Side-chain recognition between a helical minibinder and a DUF4998 domain

An arginine on a β-strand marks this site on a DUF4998 domain-containing protein from Chitinophaga. In the starting model, it engages four residues of an 88-residue, three-helix minibinder. All structures and binding outcomes here come from computation, and none from measurement.

Target sequence: MIRKLMLSISAICSLYGCSKVDDNFKNMVVPSGVLYTAKTDQLTTWSGRERMMLTWRRGPDTKIKNAIVYWNTGKDSMTFDVPAAPSTDSVFVVIPKLPESSYSFTVITRDGNGHRSVPTSILGNTYGPVYEGSLQPRVVKSSKAIGADFCVYWYKSNDATNVNTRLNFTDLAGVLQTVDNPGDPDSILLKNVKKGTFCKFRTMFKPTVTAIDTFYSRVDSVKIP

Starting binder sequence: GDDDGEDNEKLLKELMDLFKKLEKLAKKLKSSSGSSSKAEVEFFEVMSEIFDVYEKIDLDDFDEKDREALQKLMSAAISLLFEFPEKQ

Backbone model:
Amino acid sequence: MIRKLMLSISAICSLYGCSKVDDNFKNMVVPSGVLYTAKTDQLTTWSGRERMMLTWRRGPDTKIKNAIVYWNTGKDSMTFDVPAAPSTDSVFVVIPKLPESSYSFTVITRDGNGHRSVPTSILGNTYGPVYEGSLQPRVVKSSKAIGADFCVYWYKSNDATNVNTRLNFTDLAGVLQTVDNPGDPDSILLKNVKKGTFCKFRTMFKPTVTAIDTFYSRVDSVKIP
Amino acid sequence: GDDDGEDNEKLLKELMDLFKKLEKLAKKLKSSSGSSSKAEVEFFEVMSEIFDVYEKIDLDDFDEKDREALQKLMSAAISLLFEFPEKQ
């Protein structure tokens, strides 16, 4: 199992992990505190569904073995391994089980010999049931049967957090189909639909550009005449 | 609920399948000059599932080399996230 996983790592790294075009990522500006060796560089939050990913640049300090992250005013913490890697690589940690709220995270790197970095702090939000419960599907403006097909016309959502509307319908062969309608298009055409059934849909959202999870509206429906 | 204590083995297999799916999506996105935003939706969904599975893995059951290998795979997948904000 693990040797096969390592082979997969090698293939992915060959295709994408060696990309050095990170210099074009514009949202990485975070001031560093007072500098000692081994501080986190370019510390970034990536909001999730009751979880948070923190990333930073590995840096040149090859002696770092782990990091500890504190939150809830230091009452909670989690330790993460920091692997040996080139100084230009990014390091990540994922903190699970973070109820939907705002958090302040403090990161300290450690070398296992009693040395610690200066702390670096960052704010971030997690999302969950309150956010997701507020999400509404795209609003159907009208719909039209076109032969064996069915077109759904949407009102404009004008919501940058709306990333996709997913529709489910039964086709003429009685097979359940799934179709995606990403972004804010005016309409979608569903092919070979079964008349007298419902097309069900829901809209998918990312609360921020850097979110690592998608969130879903309630399901709505439109009848196929 | 499994009763045999092989939760990490099942999670690693599931993770392997997700990374294979991610690899296919990444190739599709890389090779397509007019890439479908459908492929981007699928990419983010697979990434979300990868994080779901990764959270369930008990890292304390792995030795240092295996934890490092898993973290490198995750880091490679995460590096792809940095490419999408710049497409705009």

The arginine, target R51, forms salt bridges with binder D52 and E55 and hydrogen bonds with the backbone of binder S48 and F51, all on helix 2. Binder helix 3 runs past target W46, M53 and F92, and joins helix 1 in touching the target's N-terminal helix. Each design below adds substitutions to the working design, the best so far, and is compared with it.

Design 1. L80V is a probable impairment of binding. L80, on binder helix 3, rests against target Y16, whereas the variant cannot be placed on the target with confidence. Valine is shorter and less suited to a helix, so it may fail to reach the ring. Leucine stays.

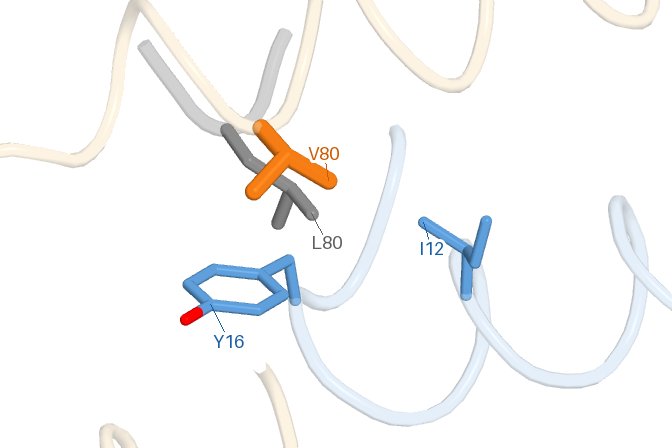
L80V beside target I12 and Y16, with the old side chain gray, the new one orange and target residues blue. These views use one predicted model apiece and draw its polar contacts as dashes; some don't hold up in repeat predictions, and the text doesn't count them.

Design 2. Under F51M + E55L, predicted affinity falls steeply. On binder helix 2, F51 lies against target R51, M53, V94 and I212, while E55 pairs with target R51 and touches V94 and P96. The variant has no reliable binding geometry. Losing a broad aromatic face or a complementary charge could each be costly, but their shares cannot be separated. Neither substitution is kept.

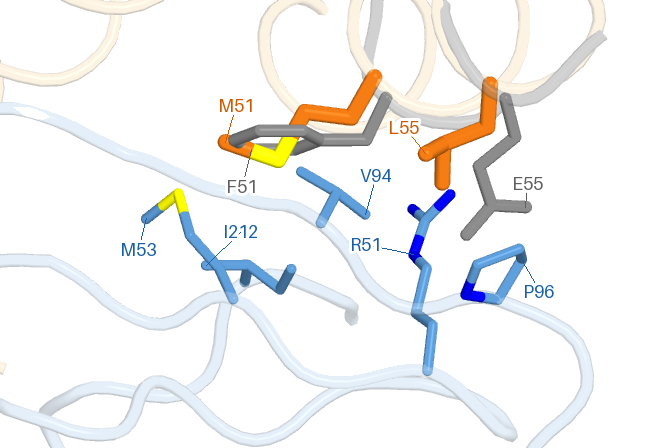
F51M + E55L, laid onto the earlier pose, with target R51, M53, V94, P96 and I212.

Design 3. The computed consequence of K38Y + D52E is greatly weakened binding. On binder helix 2, K38 only grazes target D180 and P182, while D52 bridges to target R51 close to the like charge of D213. No dependable model of the new complex emerges. Glutamate's extra methylene may misplace the carboxylate, or tyrosine may suit the acidic neighborhood less than lysine does. The pair is discarded.

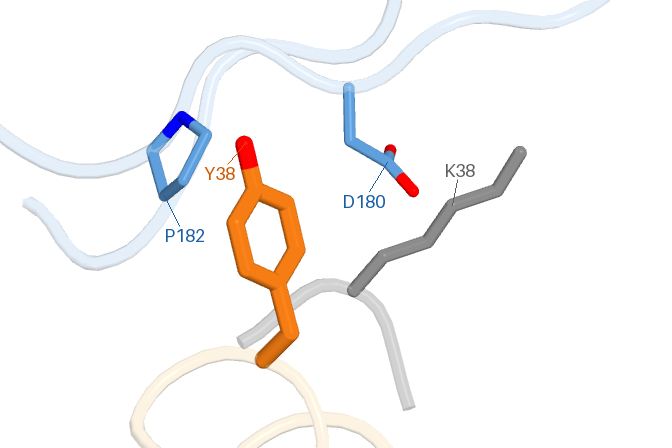
K38Y near target D180 and P182.

Design 4. Set against the working design, the S79K variant is predicted to bind far more tightly. S79, on binder helix 3, has no lasting contact, but lysine reaches target D89 and forms a salt bridge. Binder F51 meanwhile stops packing against target R51. A long, positive side chain finding an unused carboxylate plausibly accounts for the gain. S79K enters the working design.

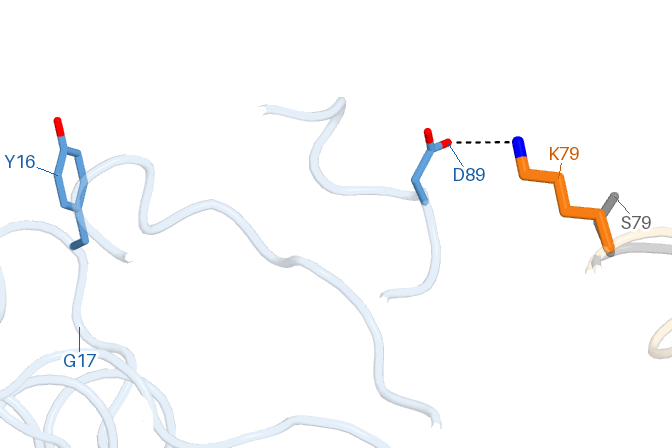
S79K with target Y16, G17 and D89.

Design 5. F82K, placed in the working design, shifts modelled binding favorably. On binder helix 3, F82 lies against target W46, T55 and S90. Lysine keeps the first two contacts and hydrogen-bonds to S90. This patch combines a ring with two hydroxyls, which may suit a hydrocarbon stem ending in a polar tip. The bridge from binder K79 to target D89 disappears, so the improved design does not depend on it. F82K is carried forward.

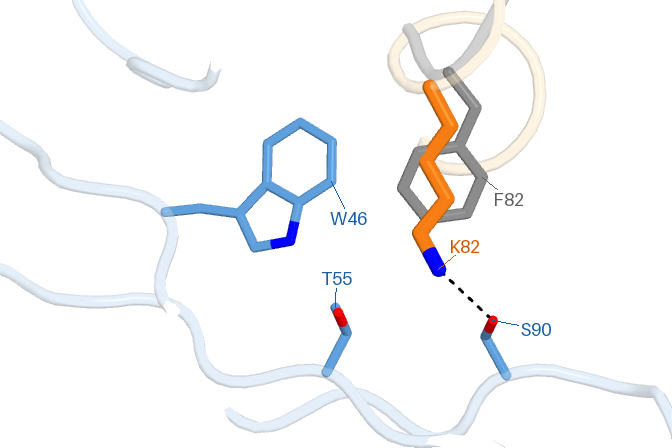
F82K with target W46, T55 and S90, the old binder laid onto the new pose.

Design 6. Q71W + L80Y, both on binder helix 3, is a probable improvement in binding. Q71 hydrogen-bonds to the backbone of target D81 and touches P83 and F92; tryptophan gives up that bond but covers P83, V91 and F92. Y80 preserves leucine's packing on target Y16 and adds a hydrogen bond to it. Elsewhere, binder L12 meets target L5, and binder K82 now hydrogen-bonds to target T55 and packs against S90. Either ring could help by covering more surface, and neither can be credited alone. Both join the working design.

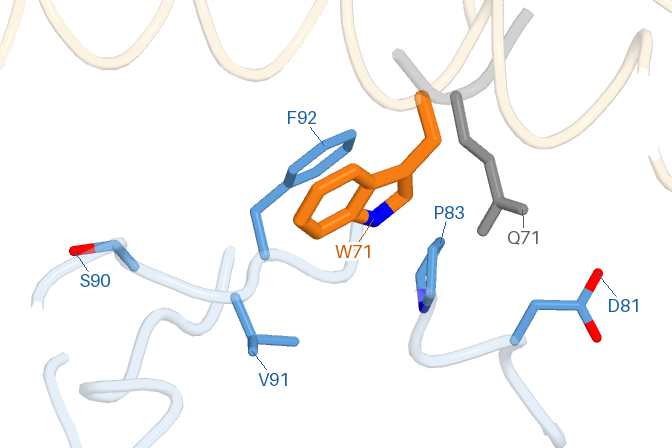
Q71W with target D81, P83, S90, V91 and F92.

Design 7. Under S37K + F44L, expected affinity holds steady. Position 37, on binder helix 2, touches target P182 as either serine or lysine. Farther along, leucine keeps the contact F44 makes with target K206 and adds V163, while binder F51 loses its backbone hydrogen bond to target R51. These small exchanges bring no evident advantage, and the working design is unchanged.

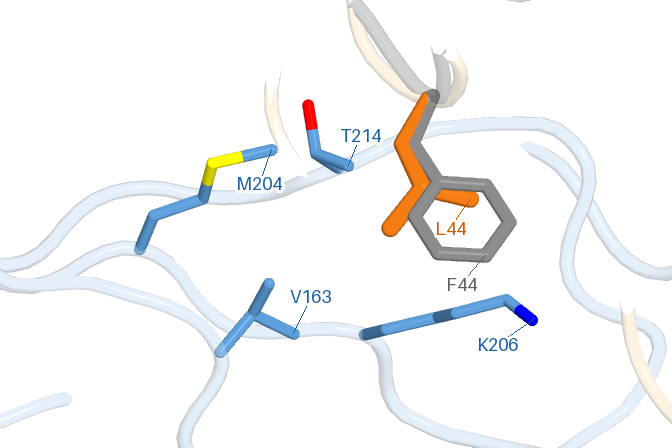
F44L among target V163, M204, K206 and T214.

Design 8. The predicted consequence of M47I is preserved binding. M47, on binder helix 2, just brushes target I212, whereas isoleucine packs against it. Binder K82 also regains its packing on target T55. Two aliphatic side chains make a reasonable match, but the added contact is apparently too small to matter. Methionine is retained.

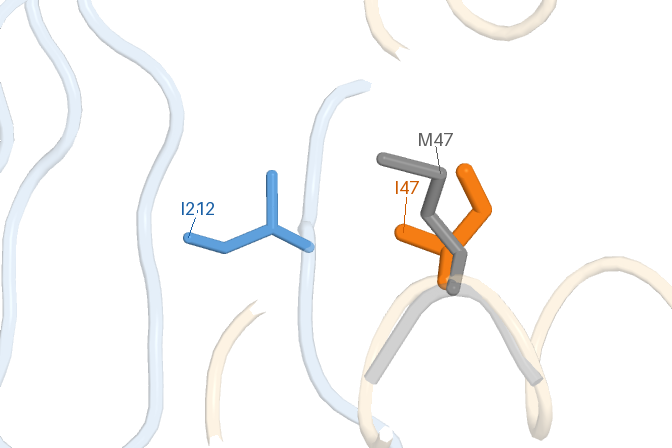
M47I beside target I212.

Design 9. Relative to the working design, the E45L + D66Y variant is expected to bind more weakly. On binder helix 2, E45 bridges to target R166, hydrogen-bonds to Y216 and rests on M204; leucine keeps only the last contact. On helix 3, D66 pairs with target R3 and touches M6, but tyrosine finds no steady partner. Binder E9 and L12 also lose contacts with the target's N-terminus, although binder Y54 gains one with target V94. Leaving two arginines without their carboxylates is a likely cause, with neither loss isolated. Both acids stay.

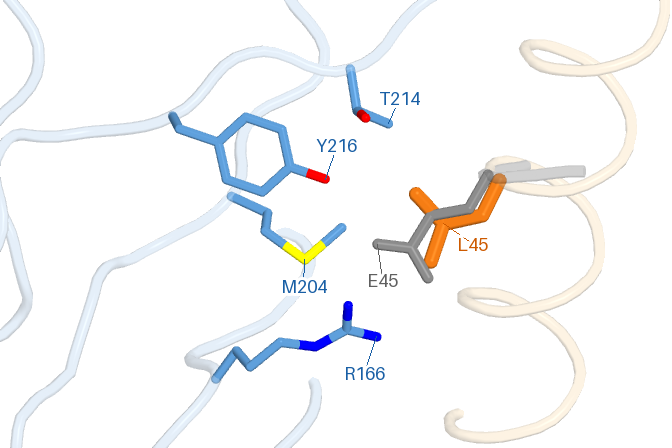
E45L with target R166, M204, T214 and Y216.

Design 10. S37K, placed alone in the working design, leaves computed binding about where it was. Like the serine on binder helix 2, lysine simply touches target P182. Its charge finds no partner, in contrast to the same exchange in design 4, which may explain the indifference. It is not adopted.

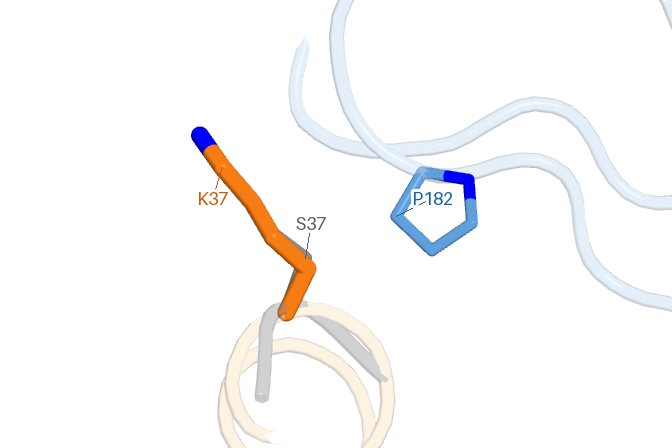
S37K beside target P182.

Design 11. F44L alone is probably neutral for binding. The binder's phenylalanine contacts target K206, and leucine contacts V163, K206 and T214. Against this, binder F51 loses its backbone bond to target R51, and binder K82 loses its bond to target T55 and its packing on S90. An aromatic ring seems dispensable at this point on helix 2, but leucine offers no net gain, so F44 remains.

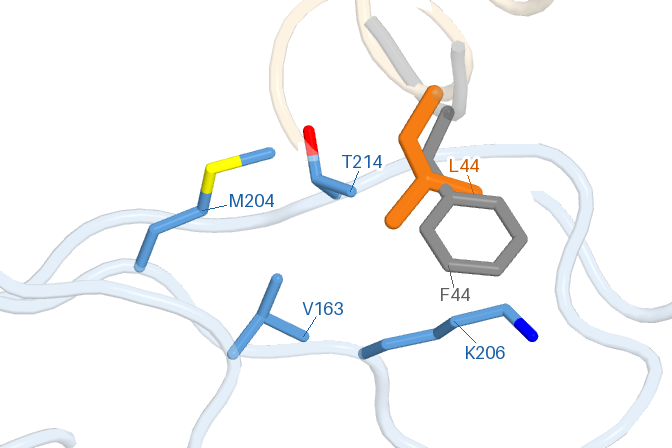
F44L with target V163, M204, K206 and T214.

Design 12. Under V41A, modelled affinity is essentially unchanged. V41, on binder helix 2, touches target N164, P182 and M204, while alanine reaches only N164. The lost packing may contribute little, or alanine's preference for helices may compensate. The working design keeps valine.

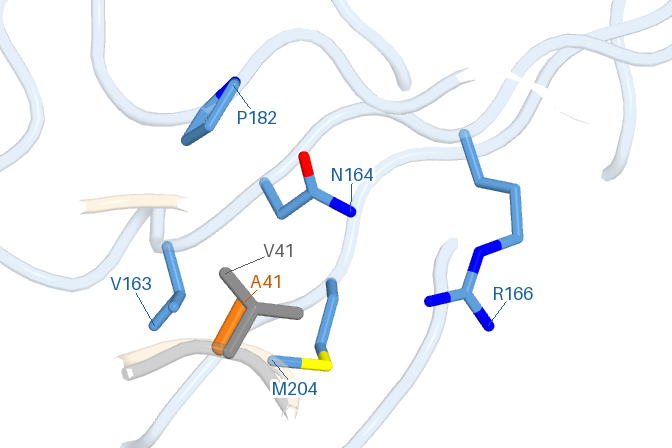
V41A with target V163, N164, R166, P182 and M204.

Design 13. The expected consequence of N8D + D63N is binding of much the same strength. On binder helix 1, N8 skims target I2, and aspartate packs against it. Binder E9 trades its own contact with I2 for a hydrogen bond to the backbone of target M1. Binder position 63, in a loop, has no steady partner before or after. Neither charge change makes a new ion pair with the target, and neither is kept.

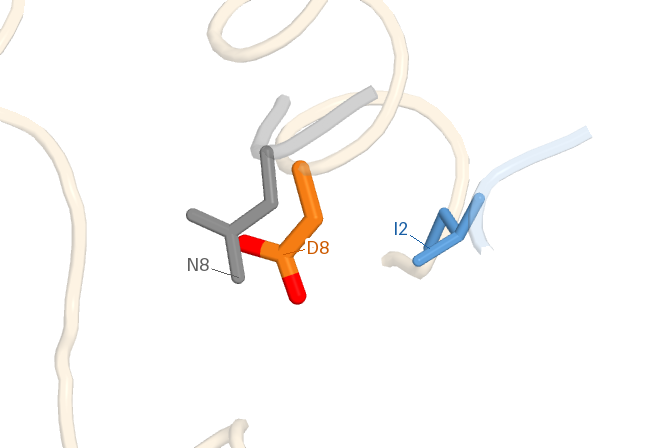
N8D beside target I2.

Design 14. Compared with the working design, the E55W + L70M variant is predicted to bind far more weakly. On binder helix 2, tryptophan retains the contact of E55 with target P96 but cannot form its salt bridge to R51. On helix 3, position 70 touches target M6 as either leucine or methionine. Three other polar links vanish: binder E23 to target Y16, binder F51 to target R51, and binder R67 to target D81. Binder E42 comes near the like-charged target D180, though binder S75 gains a hydrogen bond to the backbone of target S90. As in design 2, removing E55 accompanies a large loss, which implicates its charge, although a second substitution is present both times. The pair is rejected.

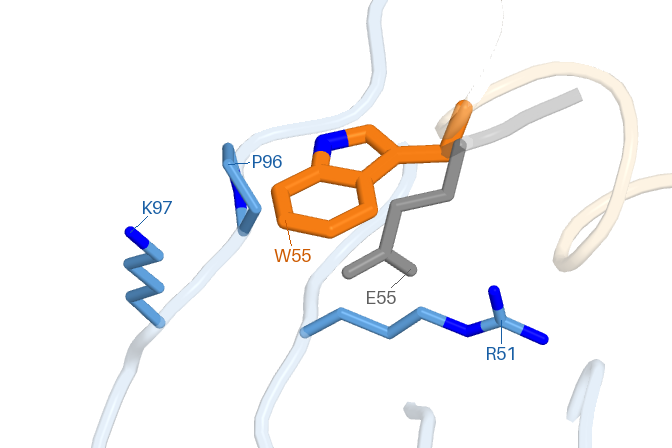
E55W with target R51, P96 and K97.

Design 15. E6R, introduced into the working design, leaves predicted binding much as it was. Neither side chain at this position on binder helix 1 makes a steady contact with the target, so the reversed charge presumably has little to act on. Glutamate stays.

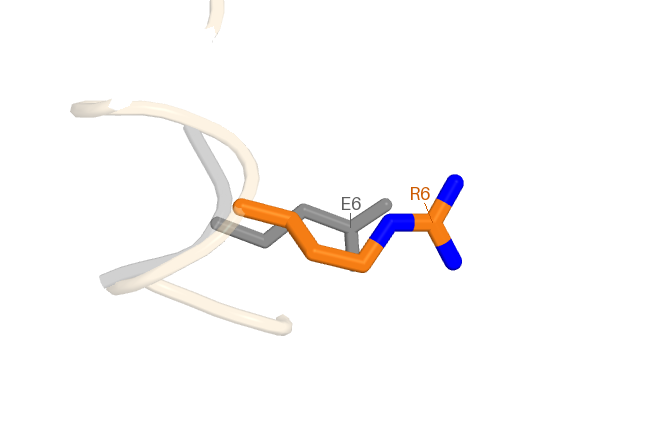
E6R, with no target residue close enough to be drawn.

The best design overall is design 6, carrying Q71W + S79K + L80Y + F82K, all on helix 3. Its modelled interface is confident, and its predicted binding is far better than that of the start.

Final binder sequence: GDDDGEDNEKLLKELMDLFKKLEKLAKKLKSSSGSSSKAEVEFFEVMSEIFDVYEKIDLDDFDEKDREALWKLMSAAIKYLKEFPEKQ

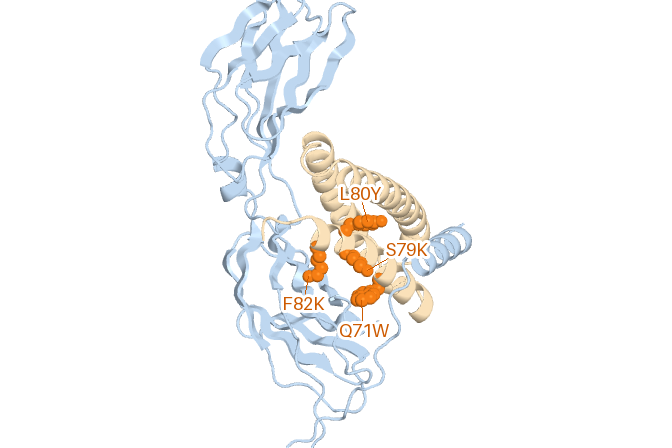
The final complex, with the target pale blue, the binder pale orange and side chains that differ from the start as orange spheres.

The predictions favor a binder that meets this target's arginines with carboxylates: D52 and E55 for target R51, E45 for target R166, and D66 for target R3. They also favor keeping binder F51 against target M53, V94 and I212. The evidence for all five positions comes from paired substitutions, so their individual weights are uncertain.

On helix 3, the models prefer lysine at 79 and 82. K82 serves the mixed surface of target W46, T55 and S90, while K79 gives the largest predicted gain, even though its bridge to target D89 does not persist. Large aromatics are favored together at 71 and 80, with tryptophan over target P83, V91 and F92 and tyrosine against target Y16.

The substitutions tried at binder positions 6, 8, 37, 41, 44, 47 and 63 make little computed difference. The predictions argue against shortening position 80 to valine, replacing the arginine-facing acids with hydrophobic residues, and assuming that a pair such as K38Y + D52E is safe because it preserves an acid.